# Replacements at an antibody interface

The target is the pyridoxamine 5'-phosphate oxidase N-terminal domain-containing protein from Mycobacterium sp. MS1601.

Target sequence: MIPVDAVELLSGLNCGVLSTAGTGGRVQSSVVWVAHEAGIPVFSTIEGRLKTRNIRSNPNVSLLVHAVDNPYRYLEVRGRVDFSIDDDNALINSLAMRYLGQPVYTADATGAKRLKGVLHPEKVVWKAA

Starting antibody Fv, with each chain numbered sequentially: VH: DVQLQESGPSLVKPSQTLSLTCSVTGDSISSGYWSWIRKFPGNRLEYMGYVFYSFINFYNPSLKSRISITRDTSKNQYYLDLNSVTTEDTATYYCANSSGEYWGQGTLVTVSA VL: DIVLTQSPATLSVTPGNSVSLSCRASQSVLFDLHWYQQKSHESPRLLIKYALFLMSGIPSRFRGRGRGTRFRLSINSVETEDFGMYFCQQSLARNSTFGGGTKLEIK

All structures and binding outcomes here are computed predictions, not measurements.

## Mutant 1

Heavy Ser31 grazes target Asp69. Is lysine in its place an improvement or a regression?

Prediction: Neither, so the starting design remains the current lead. Lysine only brushes target Asp69 and Asn70, apparently gaining little from its charge.

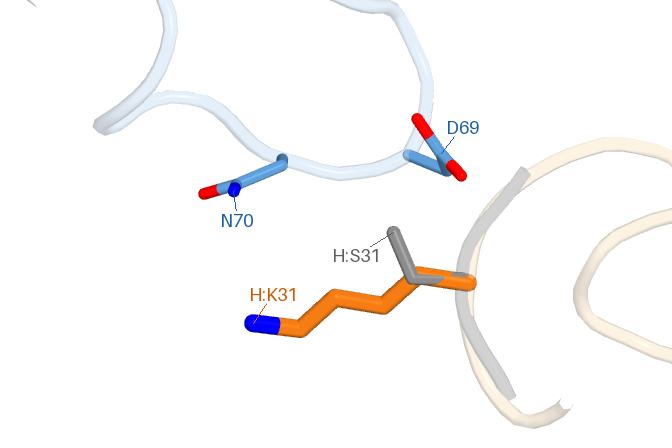
Lysine (orange) in place of heavy Ser31 (gray), with target Asp69 and Asn70 (blue). These views use one predicted model apiece and draw its polar contacts as dashes; the text counts only contacts that most of the models share.

## Mutant 2

Take histidine in place of heavy Tyr53 and glutamate in place of light Asp32. The tyrosine lies against target Val68 and Asp69, hydrogen-bonding to the former's backbone; the aspartate forms a salt bridge with target Arg98. Where does this mutant stand?

Prediction: Ahead, and both replacements carry forward. Histidine retains only target Asp69. Glutamate keeps the bridge and adds hydrogen bonds to target Ser11 and His36, probably through its longer reach. Elsewhere, light Arg67 loses its bridge to target Glu37. Neither replacement can take sole credit.

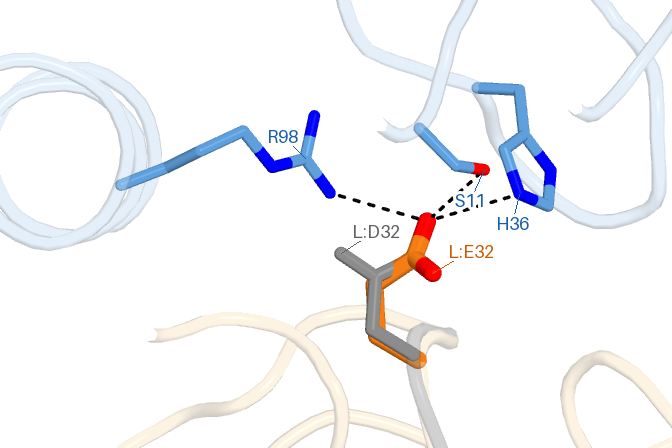
Glutamate in place of light Asp32, with target Ser11, His36 and Arg98.

## Mutant 3

Light Phe31 rests against target Glu37 and Ala38. With threonine in its place, where does the mutant land?

Prediction: Above the current lead, which it succeeds. Threonine keeps both contacts and hydrogen-bonds to the backbone of target Ala38, suggesting that a small polar group suits this spot. Light Arg67 regains its bridge, light Tyr50 hydrogen-bonds to target Ser11, and light Gln27 meets target Pro103.

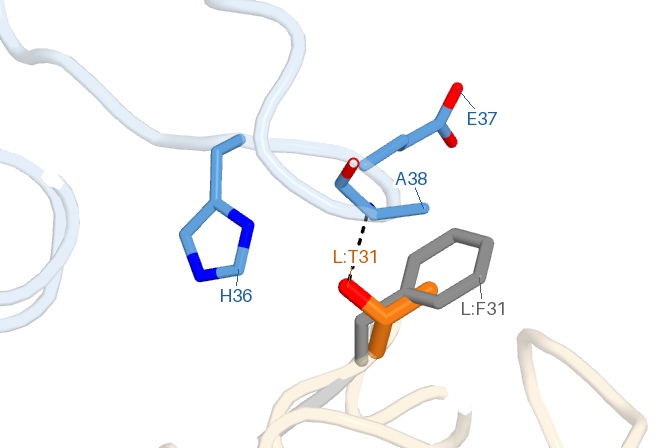
Threonine in place of light Phe31, with target His36, Glu37 and Ala38.

## Mutant 4

Light Phe53 covers target Val4, Ala38 and Gly39. Does leucine in its place help or hurt?

Prediction: Neither, so phenylalanine stays. Leucine touches only target Val4, suggesting that the other contacts contribute little.

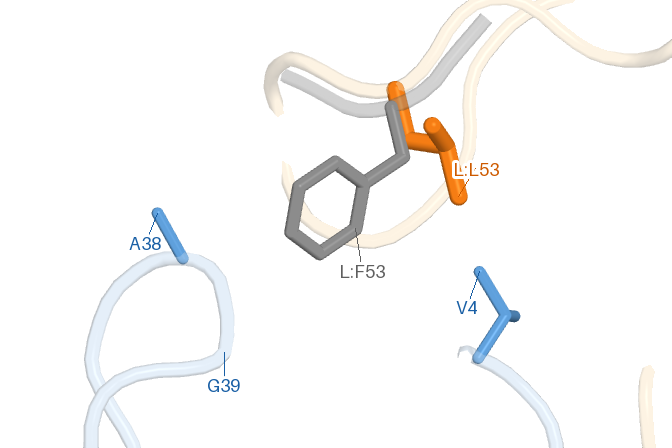
Leucine in place of light Phe53, with target Val4, Ala38 and Gly39.

## Mutant 5

Light Ser28 hydrogen-bonds through its backbone to target Ser94. Is asparagine in its place a step forward or back?

Prediction: Neither, and serine stays. The bond persists, presumably because it needs no particular side chain.

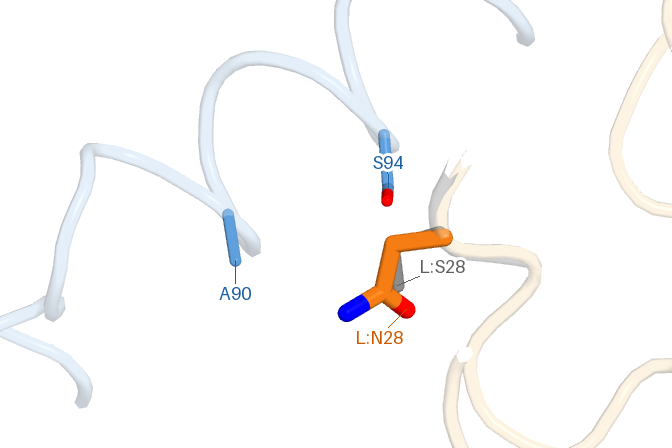
Asparagine in place of light Ser28, with target Ala90 and Ser94.

## Mutant 6

Heavy Ser30 makes no lasting contact with the target. With valine in its place, where does the mutant stand?

Prediction: Level with the current lead, which is retained. Valine skims target Asp69, probably too lightly to matter.

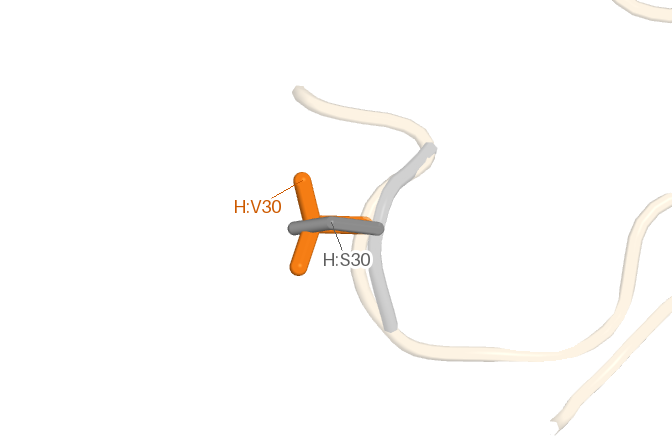
Valine in place of heavy Ser30.

## Mutant 7

Consider arginine in place of heavy His53, which touches target Asp69, and leucine in place of light Phe53, which covers target Val4, Ala38 and Gly39. Where does the pair land?

Prediction: On par, and neither is kept. Leucine again holds only target Val4. Arginine lies against target Asp69 without a salt bridge, which may explain why the opposite charges bring no gain.

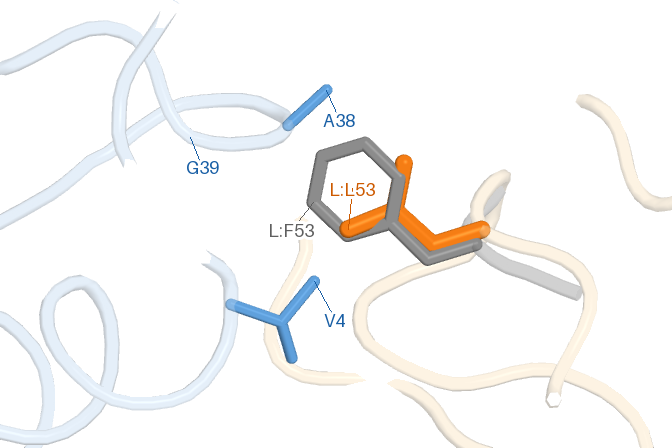
Leucine in place of light Phe53, with target Val4, Ala38 and Gly39.

## Mutant 8

Now take threonine in place of light Ser28 and isoleucine in place of light Thr31. The former residue's backbone bonds to target Ser94; light Thr31 touches target Glu37 and hydrogen-bonds to target Ala38. Do these replacements help or hurt?

Prediction: They hurt badly and are dropped. No reliable bound arrangement emerges. Isoleucine's lack of a hydroxyl is a plausible cause, though the two effects are not separated.

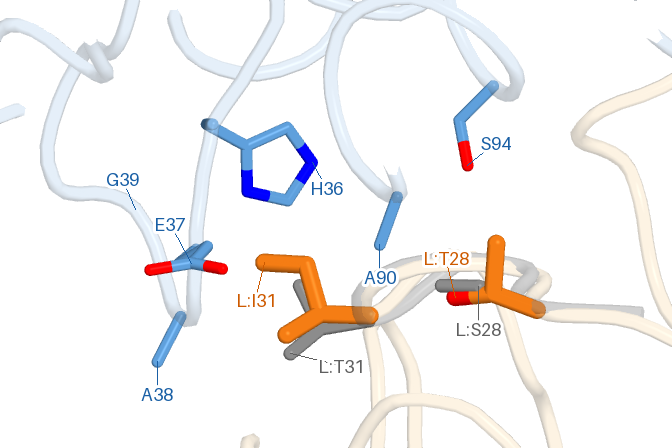
Isoleucine in place of light Thr31 and threonine in place of light Ser28, overlaid on the current lead's pose, with target Glu37, Ala38 and Ser94.

## Mutant 9

Light Tyr50 contacts target Val7 and His36 and hydrogen-bonds to target Ser11; light Leu92 lies against target Ser94 and Met97. Is phenylalanine in place of this tyrosine, with valine in place of this leucine, an improvement or a regression?

Prediction: A regression, so neither stays. Phenylalanine adds contacts with target Val4 and Glu8 but loses the hydrogen bond. Valine loses target Met97, while its backbone bonds to target Arg98. Either loss might outweigh the gains, which include a salt bridge between light Lys49 and target Glu8.

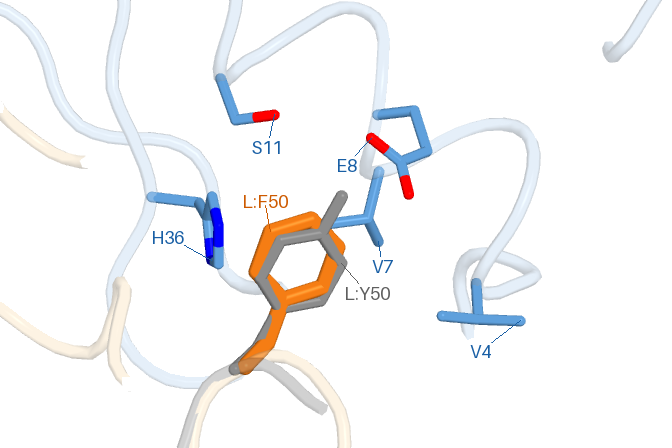
Phenylalanine in place of light Tyr50, with target Val4, Val7, Glu8, Ser11 and His36.

## Mutant 10

Next come tryptophan in place of heavy Tyr33, which grazes target Leu13, and leucine in place of light Glu32, which bonds to target Ser11, His36 and Arg98. Where does this mutant stand?

Prediction: Far behind the current lead, with no dependable pose. Leucine's side chain can form neither hydrogen bonds nor a salt bridge, a likely cause, though tryptophan's bulk may contribute.

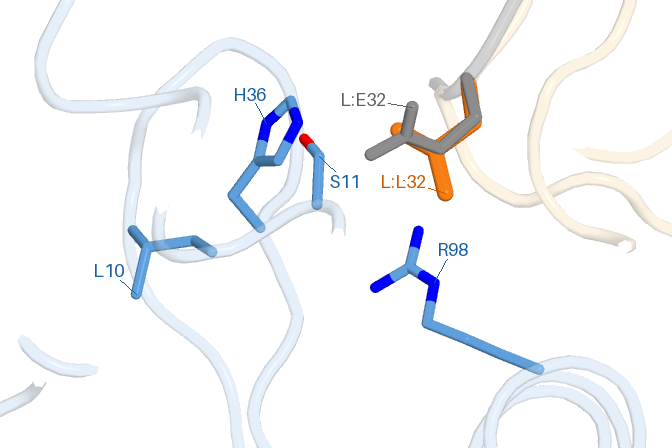
Leucine in place of light Glu32, overlaid on the current lead's pose, with target Ser11, His36 and Arg98.

## Mutant 11

Light Thr31 engages target Glu37 and Ala38, while light Leu92 touches target Ser94 and Met97. With phenylalanine in place of each, where does the mutant land?

Prediction: Far below the current lead, and its placement is uncertain. Mutant 2 has a defined interface and differs from this one only at light position 92, so a ring there probably crowds the target helix, compounding the loss of threonine.

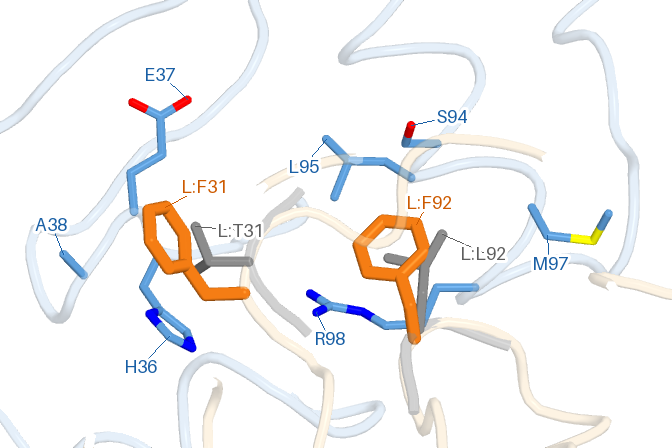
Phenylalanine in place of light Thr31 and Leu92, with target Glu37, Ala38, Ser94 and Met97.

## Mutant 12

Take valine in place of heavy Ile29, which has no persistent target contact, and threonine in place of light Ser91, which brushes target Ser11 and Arg98. Do they help or hurt?

Prediction: Neither, and the current lead stands. Contacts are unchanged, as seems reasonable for conservative replacements at scarcely engaged positions.

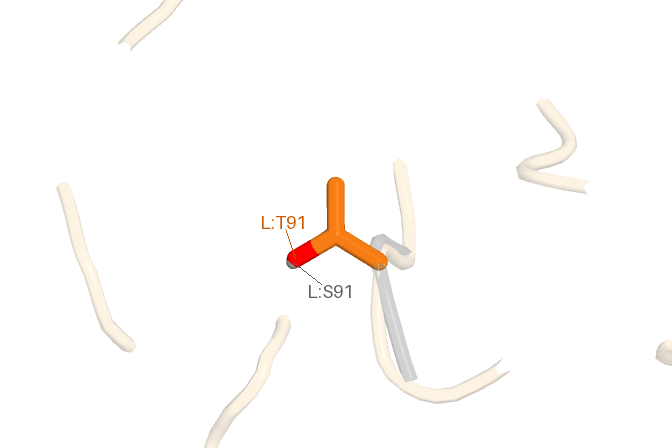
Threonine in place of light Ser91.

## Mutant 13

Consider lysine in place of heavy Gly32, whose backbone hydrogen-bonds to target Asp69, and arginine in place of light Leu92, which meets target Ser94 and Met97. Improvement or regression?

Prediction: A large regression, and both are discarded. No convincing complex forms. Lysine may not fit where glycine sits, or arginine may repel target Arg98; this pair cannot tell us which.

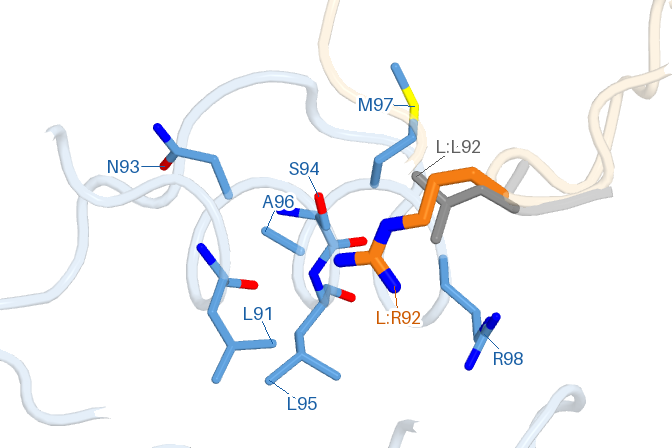
Arginine in place of light Leu92, overlaid on the current lead's pose, with target Ser94, Met97 and Arg98.

## Mutant 14

Light Glu32 hydrogen-bonds to target Ser11 and His36 and pairs with target Arg98. With tyrosine in its place, where does the mutant stand?

Prediction: Far behind the current lead, with no trustworthy pose. Here a single replacement is responsible. A bulky, neutral ring presumably cannot reproduce the carboxylate's polar network.

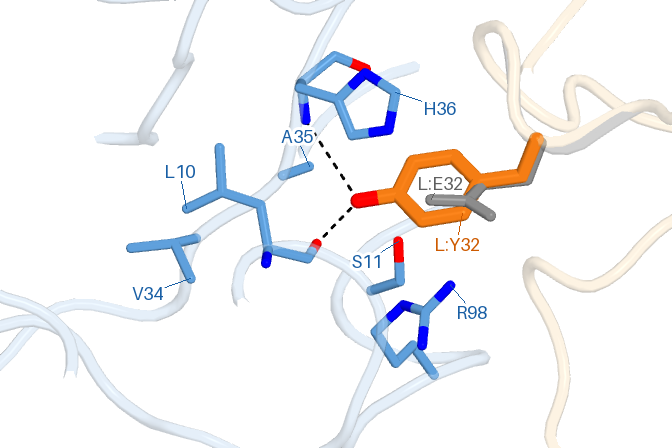
Tyrosine in place of light Glu32, with target Ser11, His36 and Arg98.

## Mutant 15

The backbone of light Ser28 bonds to target Ser94, and light Phe53 covers target Val4, Ala38 and Gly39. With methionine in place of each, where does the mutant land?

Prediction: On par, leaving the current lead unchanged. Light Met28 trades the bond for contact with target Ala90, while light Met53 keeps target Val4 and Ala38. Light Ile2 and Gln27 lose contacts, yet both replacements appear tolerated.

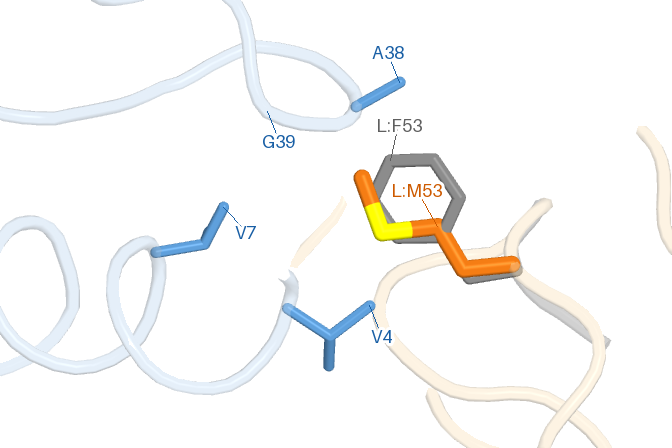
Methionine in place of light Phe53, with target Val4, Ala38 and Gly39.

## Mutant 16

Take glutamine in place of light Glu32 and aspartate in place of light Tyr50. Both old residues contact target Ser11 and His36; the glutamate also pairs with target Arg98, and the tyrosine touches target Val7. Does this help or hurt?

Prediction: It hurts greatly, and neither is kept. The antibody cannot be placed with confidence. Glutamine lacks the charge and aspartate the ring, and either loss could be responsible.

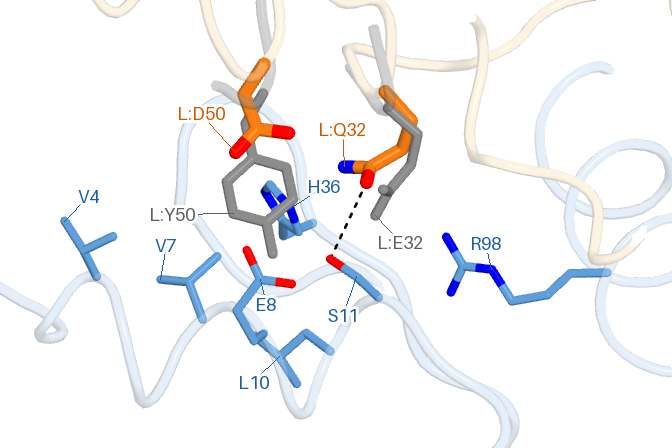
Glutamine in place of light Glu32 and aspartate in place of light Tyr50, with target Val7, Ser11, His36 and Arg98.

## Mutant 17

Consider tyrosine in place of light Phe53, which covers target Val4, Ala38 and Gly39, and phenylalanine in place of light Arg94, which skims target Leu13 and Arg98 through Gly101. Is this an improvement or a regression?

Prediction: A regression, so both are dropped. Tyrosine keeps the packing and hydrogen-bonds to the backbone of target Ile2, while phenylalanine settles against target Leu13 and Arg98. These contacts do not explain the decline.

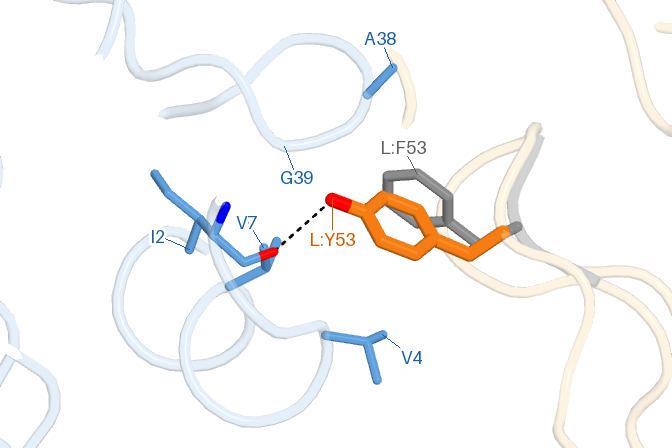
Tyrosine in place of light Phe53, with target Ile2, Val4, Ala38 and Gly39.

## What does this target want?

The best design is mutant 3, predicted to bind far better than the start. It carries histidine in place of heavy Tyr53, threonine in place of light Phe31 and glutamate in place of light Asp32.

Final sequence: VH: DVQLQESGPSLVKPSQTLSLTCSVTGDSISSGYWSWIRKFPGNRLEYMGYVFHSFINFYNPSLKSRISITRDTSKNQYYLDLNSVTTEDTATYYCANSSGEYWGQGTLVTVSA VL: DIVLTQSPATLSVTPGNSVSLSCRASQSVLTELHWYQQKSHESPRLLIKYALFLMSGIPSRFRGRGRGTRFRLSINSVETEDFGMYFCQQSLARNSTFGGGTKLEIK

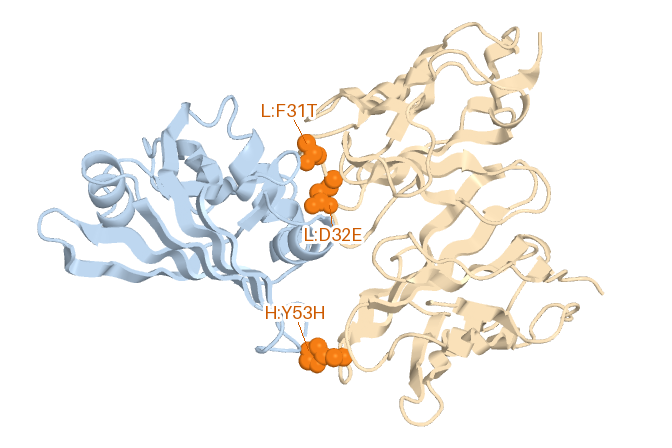
The final complex, with the target pale blue, the antibody pale orange and the replaced side chains as orange spheres.

The predictions favor an interface carried mainly by the light chain. Light Glu32 supplies a long acidic side chain for target Ser11, His36 and Arg98, and light Thr31 a small hydrogen-bonding one for the backbone of target Ala38. Paired replacements suggest, less firmly, keeping the hydroxyl-bearing ring of light Tyr50 by target Ser11, the aliphatic light Leu92 against target Met97, and the tiny heavy Gly32 beside target Asp69.

Light position 53 accepts several hydrophobic side chains against target Val4, and light position 28 is also permissive. Positive charges near target Asp69 bring no predicted gain. Above all, the predictions favor avoiding a neutral residue at light position 32, a larger hydrophobic one at light position 31, and an aromatic or positively charged one at light position 92.